Reading a nanobody interface with a DUF1488 protein

The surface this nanobody covers combines two tryptophans, an acidic helix and a loop of polar and hydrophobic residues. It belongs to a DUF1488 domain-containing protein from Betaproteobacteria.

Target: MTIAFPSVEAWDANRGVVAFPADDNGKRVHCAISWEALQDNFDGNDVAPLDCFRANRGAIEAKAESFIRHGRSEPDGSILIRSQDGP

Starting binder: EVQLAESGGGLVEPGGSLRLSCAASGRTSSIQLMGWGRQAPGKQRELVATITRRGAAEYVDSVKGRFTISRDNAKNTVYLQMNSLKPEDTAVYYCNAAARLGPGKGEVSWGQGTQVTVSS

Predicted starting complex, target first:
Amino acid sequence: MTIAFPSVEAWDANRGVVAFPADDNGKRVHCAISWEALQDNFDGNDVAPLDCFRANRGAIEAKAESFIRHGRSEPDGSILIRSQDGP
Amino acid sequence: EVQLAESGGGLVEPGGSLRLSCAASGRTSSIQLMGWGRQAPGKQRELVATITRRGAAEYVDSVKGRFTISRDNAKNTVYLQMNSLKPEDTAVYYCNAAARLGPGKGEVSWGQGTQVTVSS
Repeated sequence: MTIAFPSVEAWDANRGVVAFPADDNGKRVHCAISWEALQDNFDGNDVAPLDCFRANRGAIEAKAESFIRHGRSEPDGSILIRSQDGP
Repeated sequence: EVQLAESGGGLVEPGGSLRLSCAASGRTSSIQLMGWGRQAPGKQRELVATITRRGAAEYVDSVKGRFTISRDNAKNTVYLQMNSLKPEDTAVYYCNAAARLGPGKGEVSWGQGTQVTVSS
């Protein structure tokens, strides 16, 4: 099983998330982490959301990978990391 | 609830400047992030700038060096100073705020928008 994360990210102000893609065996998976999760779990208080994501990219992508491998997706197949999901 | 009111939009010639303001009311103590988005006709709303309570700012690349976001926490107001305006900056500009509603819970609120038109 091959999961890769392109070095691309964007702040989606409409949803309040940092969006980032993954490629799961060649299939695009849309991943996101909420601004609350960045604050609560990744030392994101008083840090802009993209800066916080970039400082914690490895850990966030590892968590997204775990969600993909364990089938913890949203109904539409996307991955959303929330505060309750921990570091 | 947080309510947001934008002002300062208008018609300006290319190369000109405008300063937008957005005043927040309601549960303003819970606001963590404030910012600006914009929506041009026929396009999706896009991020312009975001600022934290302590003043850390982010900008979309297309406005870096031309726009400055700032925040007055005592007045619960965010500003966008827009310099060197171009026709492609024409859009409705929306204020936004991200607020905590409780542990692990947040809300993003948007204002009603203010029109900025850059035209000769």

Numbering runs sequentially along each chain, without an antibody scheme. All structures and binding effects here are computed, not measured, and may be mistaken. Each mutant is made from the best design so far and compared with it, and its swaps are dropped unless they improve on it.

Binder A99 and K105, in CDR3, graze target W35 and E36 respectively. Would A to G at position 99 and K to Y at position 105 leave the nanobody binding any differently?

Result: Yes, more weakly, by prediction. The pose is uncertain, so contacts offer no explanation.

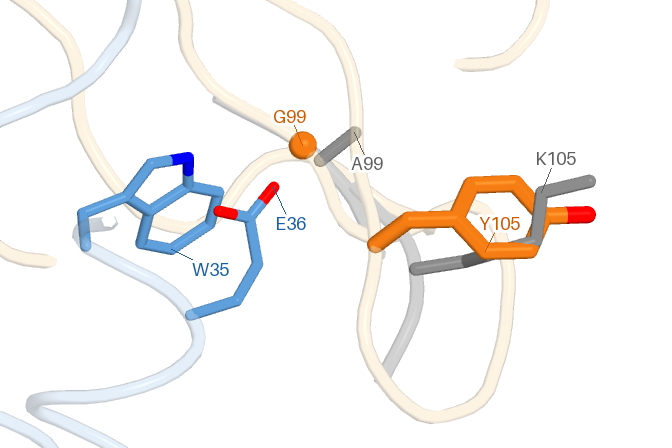
The swaps at positions 99 and 105 beside target W35 and E36, with old side chains gray, new ones orange and target residues blue. Here and below, any dashes link polar atoms that lie close in one sampled model; the discussion ignores those that don't recur across predictions.

Binder T52, in CDR2, rests against target D46, V47 and A48, while the backbone of binder G106 hydrogen-bonds to target E36. T to I at position 52 with G to E at position 106 would impair recognition: true?

Result: True, as modelled. No reliable pose emerges, though a glutamate near target E36 might be repelled.

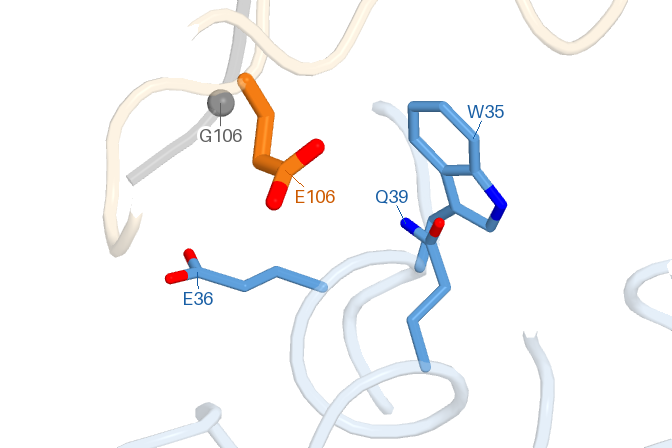
G to E at position 106, with target W35, E36 and Q39.

In CDR2, binder R54 leans on target D46, and binder A56 brushes target D46 and A48. After R to K at position 54 and A to G at position 56, does the nanobody bind more or less avidly?

Result: Apparently neither; predicted binding is about unchanged. The new contacts are uncertain.

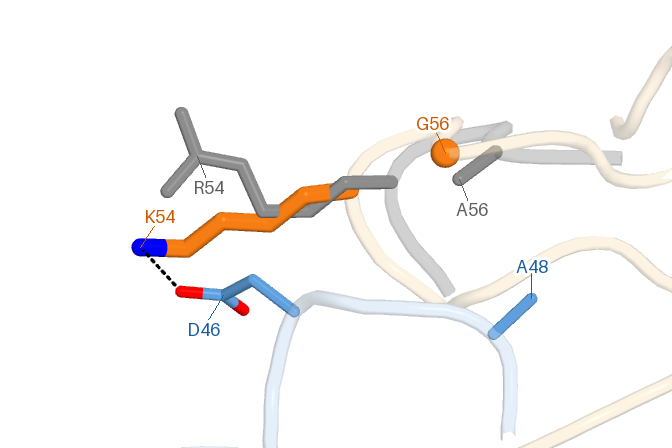
The swaps at positions 54 and 56, with target D46 and A48.

Binder T50, in CDR2, only just reaches target W11 and P49, while binder T52 meets the target loop from D46 to A48. Weaker or stronger: the binder with T to M at position 50 and T to W at position 52?

Result: Weaker, in the prediction. Tryptophan may crowd the loop, but there is no dependable pose to check.

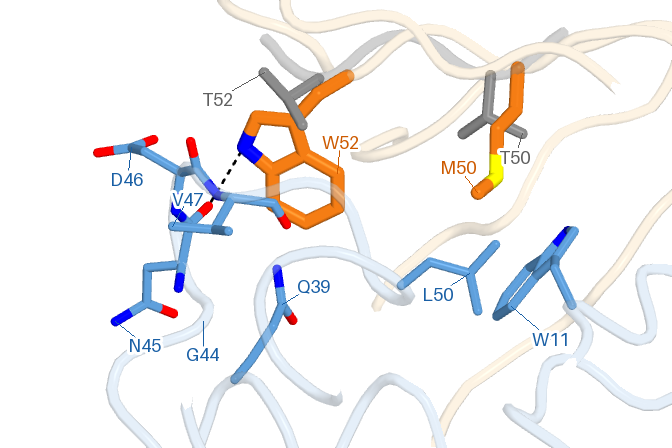
The swaps at positions 50 and 52, with target W11 and G44 to V47.

In CDR3, binder N96 skims target A13, and binder G104 skims target D40 and S83. How would N to L at position 96 and G to N at position 104 change the interaction?

Result: They are expected to weaken it. With the binder's placement unsettled, the cause is unclear.

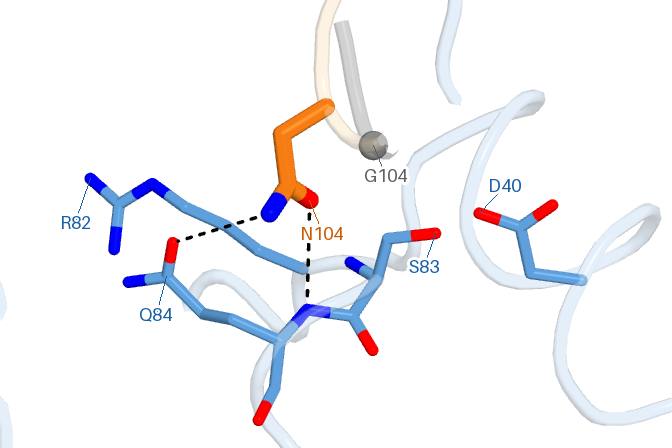
G to N at position 104, with target D40 and R82 to Q84.

Binder R100 lies against target W35 and E36, hydrogen-bonds to Q39 and forms a salt bridge with D40. Binder G104 hardly reaches target D40 and S83. Is R to N at position 100 with G to P at position 104 harmful or helpful?

Result: Harmful, the prediction suggests. The pose is unresolved, but removing a positive charge beside the acidic helix could be costly, as could stiffening CDR3.

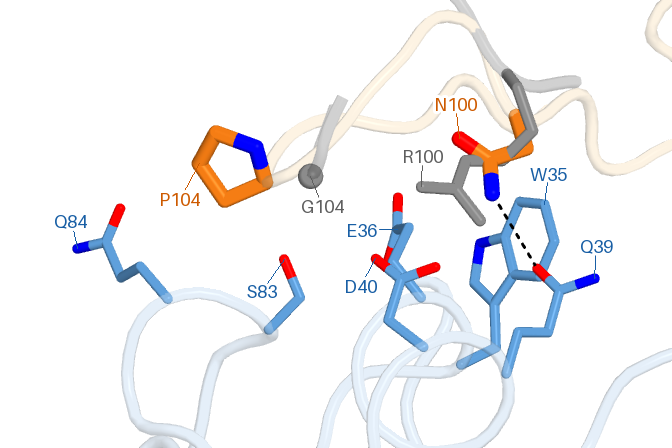
The swaps at positions 100 and 104, with target W35, E36, Q39 and D40.

Binder Q32, in CDR1, touches target W35. Binder E58, in CDR2, rests on target A48 and L50 and hydrogen-bonds to the backbone of L50 and D51. Would Q to K at position 32 and E to A at position 58 alter binding?

Result: Yes, computed binding is weaker. The new arrangement is unclear, although alanine's side chain cannot make those hydrogen bonds.

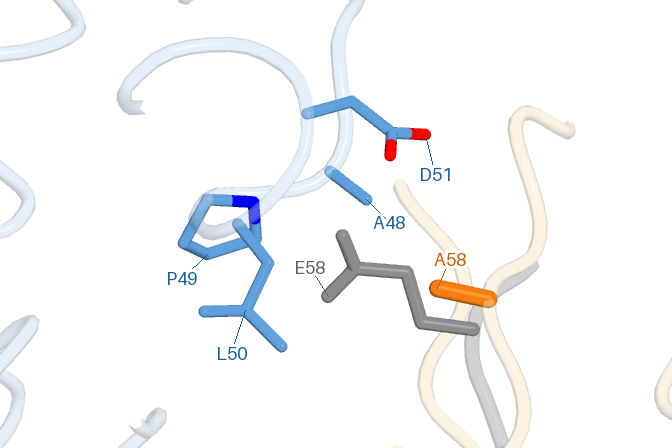
E to A at position 58, with target A48 to D51.

Binder Q32 sits against target W35, and binder T50 has only glancing contact with target W11 and P49. Q to D at position 32 with T to I at position 50 would impair recognition: true?

Result: Not true; predicted recognition improves greatly, and both swaps are kept. Binder D32 hydrogen-bonds to target W35 and touches Q39, while binder I50 settles against target W11 and P49. Elsewhere, binder A56 takes over from T52 in contacting target V47, and binder W110 gains a hydrogen bond to target N14. Isoleucine probably suits the two nonpolar rings, and aspartate is a good hydrogen-bond acceptor, but their contributions cannot be separated.

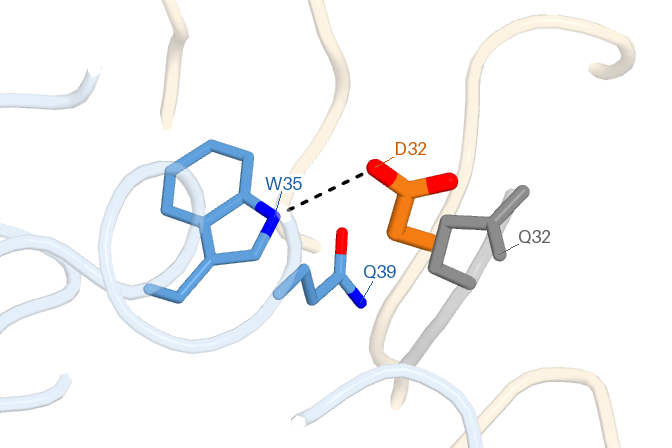
Q to D at position 32, with target W35 and Q39.

In CDR3, binder A98 touches target W35, and binder G106 bonds through its backbone to target E36. After A to Y at position 98 and G to S at position 106, is binding more or less avid?

Result: Far more avid, as modelled, and both swaps join the best design so far. Binder Y98 spans target W11, A13, G16 and W35 and hydrogen-bonds to the A13 backbone. Binder S106 touches target W35 and hydrogen-bonds to E36, while binder D32 gains a bond to target Q39. The tyrosine plausibly fills space between the tryptophans, though serine may share the credit.

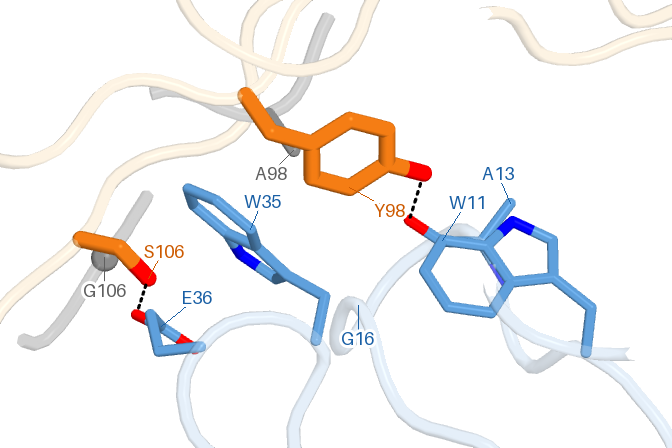
The swaps at positions 98 and 106, with target W11, A13, G16, W35 and E36.

Binder E58 hydrogen-bonds to the target backbone at L50 and D51, as binder Y98 does at A13. Weaker or stronger: the binder with E to S at position 58 and Y to F at position 98?

Result: Weaker, by computation. Binder S58 scarcely reaches the target. Binder F98 meets target G16, W35 and E36 but loses W11 and A13. The missing backbone bonds at either position could be responsible.

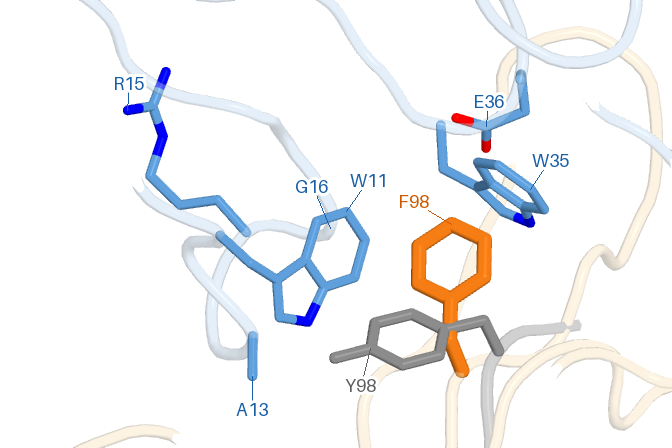
Y to F at position 98, with target W11, A13, G16, W35 and E36.

Binder I50 nestles against target W11 and P49, and binder K105 grazes target E36. How would I to F at position 50 and K to S at position 105 change the interaction?

Result: They are predicted to weaken it sharply. Binder F50 keeps both contacts and adds target A48, binder S105 stays peripheral, and binder E58 gains a salt bridge with the target's R54. These contacts do not explain the loss; perhaps the ring is too bulky.

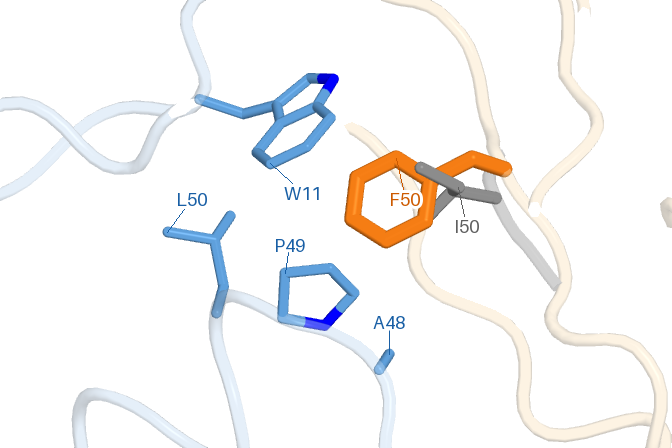
I to F at position 50, with target W11 and A48 to L50.

Binder A56 lies on target D46 and V47, while binder E58 holds the backbone of target L50 and D51. Is A to W at position 56 with E to M at position 58 harmful or helpful?

Result: Apparently harmful to modelled binding. Binder W56 adds a hydrogen bond to the target D46 backbone, and binder M58 touches target W11 and A48 to L50. However, the glutamate's bonds vanish and binder I50 loses target P49, which may outweigh the gains.

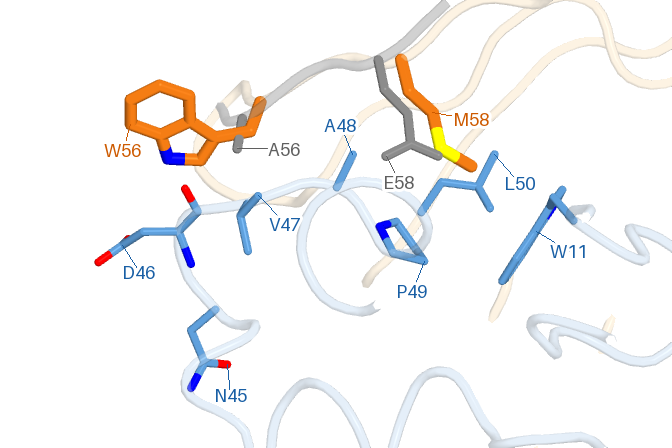
The swaps at positions 56 and 58, with target W11 and N45 to L50.

Binder E58 bonds to the target backbone, and binder R100 engages target W35, E36, Q39 and D40. Would E to D at position 58 and R to N at position 100 make any difference to binding?

Result: Yes, weaker binding is expected. Binder D58 only brushes target A48 and L50. Binder N100 retains target W35 but trades the D40 salt bridge for a hydrogen bond, and target Q39 loses its bonds to binder positions 32 and 100. Both new side chains may be too short.

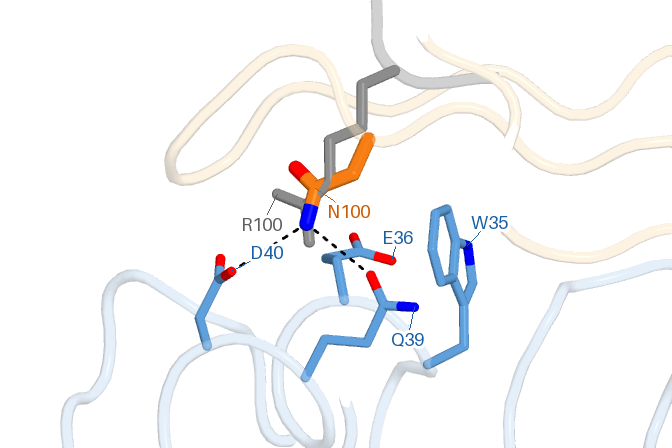
R to N at position 100, with target W35, E36, Q39 and D40.

Binder R54 now touches target N45 and forms a salt bridge with D46. Binder E58 makes its backbone bonds close to the like charge of target D51. R to K at position 54 with E to S at position 58 would impair recognition: true?

Result: Not true; predicted recognition stays about steady. Binder K54 touches target D46 without the bridge, and binder S58 makes little contact. Relief from charge repulsion may offset the lost bonds. This also hints that phenylalanine at position 98 was the costlier swap in the earlier mutant with S58.

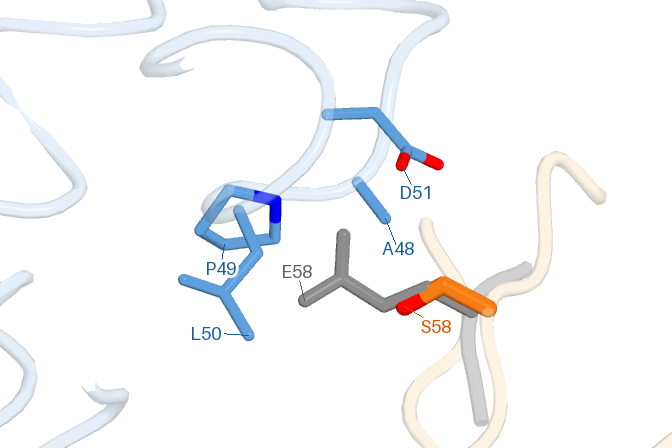
E to S at position 58, with target A48 to D51.

Binder R54 pairs with target D46, and binder E58 bonds to target L50 and D51. After R to Y at position 54 and E to Q at position 58, does the nanobody bind more or less avidly?

Result: Neither, it seems; computed binding is much the same. Binder Y54 lies against target N45 and D46, and binder Q58 keeps the bond to the target L50 backbone. The salt bridge again looks dispensable.

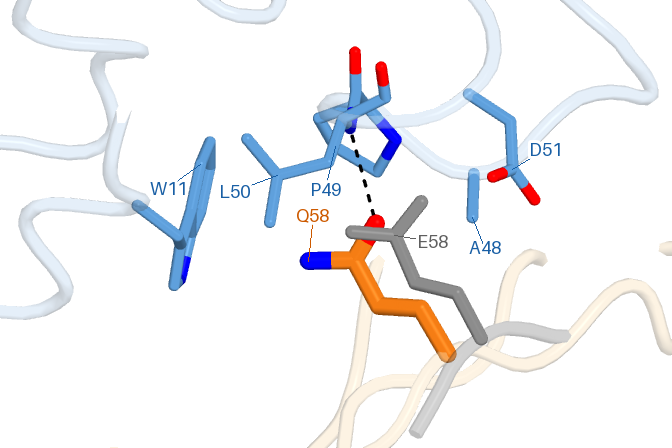
E to Q at position 58, with target W11 and A48 to D51.

Binder I50 contacts target W11 and P49, while binder E58 bonds to the neighboring target backbone. Weaker or stronger: the binder with I to Y at position 50 and E to I at position 58?

Result: Much weaker, as predicted. Binder Y50 keeps target P49 but loses W11, and binder I58 touches target A48 and L50 without hydrogen bonds. A second large loss with a ring at position 50 suggests a poor fit, though neither ring is tested alone.

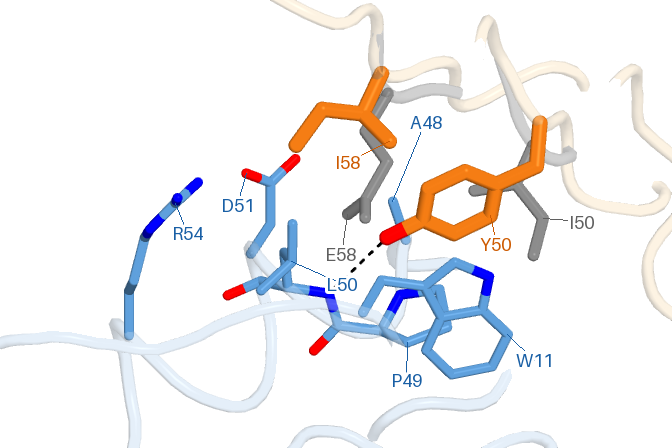
The swaps at positions 50 and 58, with target W11, A48 to D51 and R54.

Binder T52 now hydrogen-bonds to the target N45 backbone and touches A48, while binder A57 skims target A48 and D51. How would T to L at position 52 and A to V at position 57 change the interaction?

Result: They would weaken it, according to the prediction. Binder L52 contacts target D46 to A48, binder V57 remains marginal, and binder E58 loses its bond to target D51. Losing threonine's hydroxyl is a plausible cause.

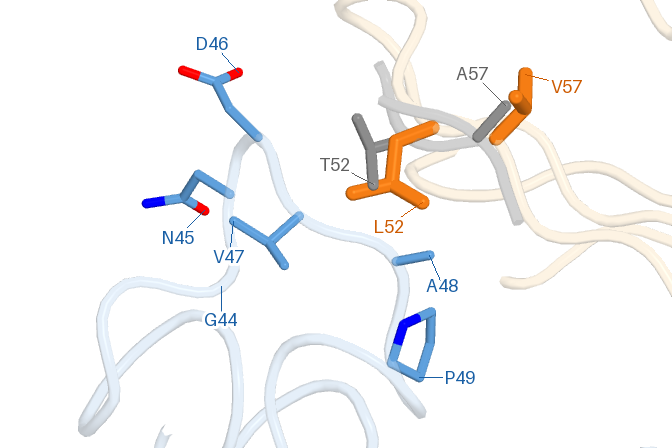
The swaps at positions 52 and 57, with target G44 to P49.

Binder Y98 reaches target W11, A13, G16 and W35, while binder A99 only grazes that last residue. Is Y to V at position 98 with A to Y at position 99 harmful or helpful?

Result: Very harmful to predicted binding, with no trustworthy pose. Valine probably cannot span the tryptophans, and a tyrosine one position along seems no substitute.

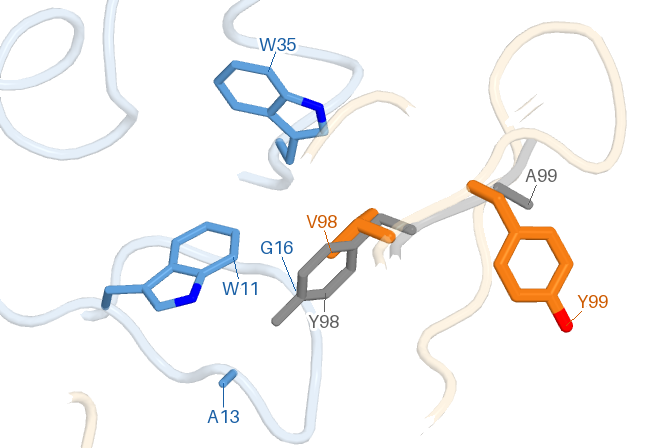
The swaps at positions 98 and 99, with target W11, A13, G16 and W35.

The best design overall carries Q to D at position 32, T to I at position 50, A to Y at position 98 and G to S at position 106. It is predicted to bind far better than the start, with moderate confidence in its modelled interface.

Final binder: EVQLAESGGGLVEPGGSLRLSCAASGRTSSIDLMGWGRQAPGKQRELVAIITRRGAAEYVDSVKGRFTISRDNAKNTVYLQMNSLKPEDTAVYYCNAYARLGPGKSEVSWGQGTQVTVSS

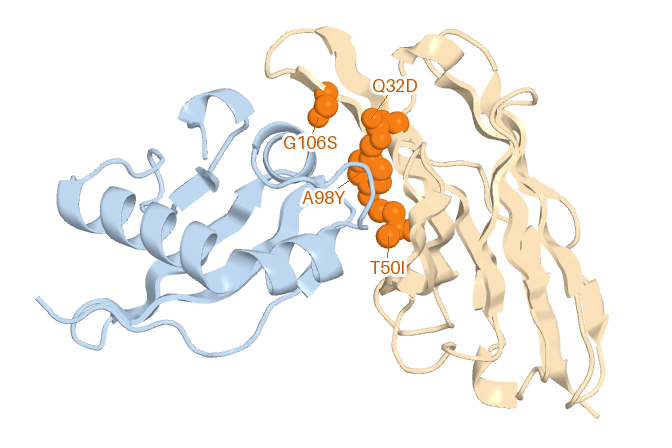
The whole final complex, with the target pale blue, the binder pale orange and side chains that differ from the start as orange spheres.

The predictions favor a binder that covers target W11 and W35 closely, with tyrosine at position 98 supplying a ring and a backbone hydrogen bond, and isoleucine at position 50 against target W11 and P49. Small polar partners accompany these: binder D32 for target Q39, S106 for target E36, and T52 for the target N45 backbone. A long, positive arginine at position 100 appears to suit the acidic helix.

Binder positions 54 and 58 tolerate some paired polar swaps, although none improves predicted binding and the other mutants at position 58 all fare worse. Because every swap comes with a partner, each preference is an inference. On that footing, the predictions favor avoiding aromatic rings at position 50, larger hydrophobic residues at 52, nonpolar residues at 58, and the loss of either tyrosine at 98 or arginine at 100.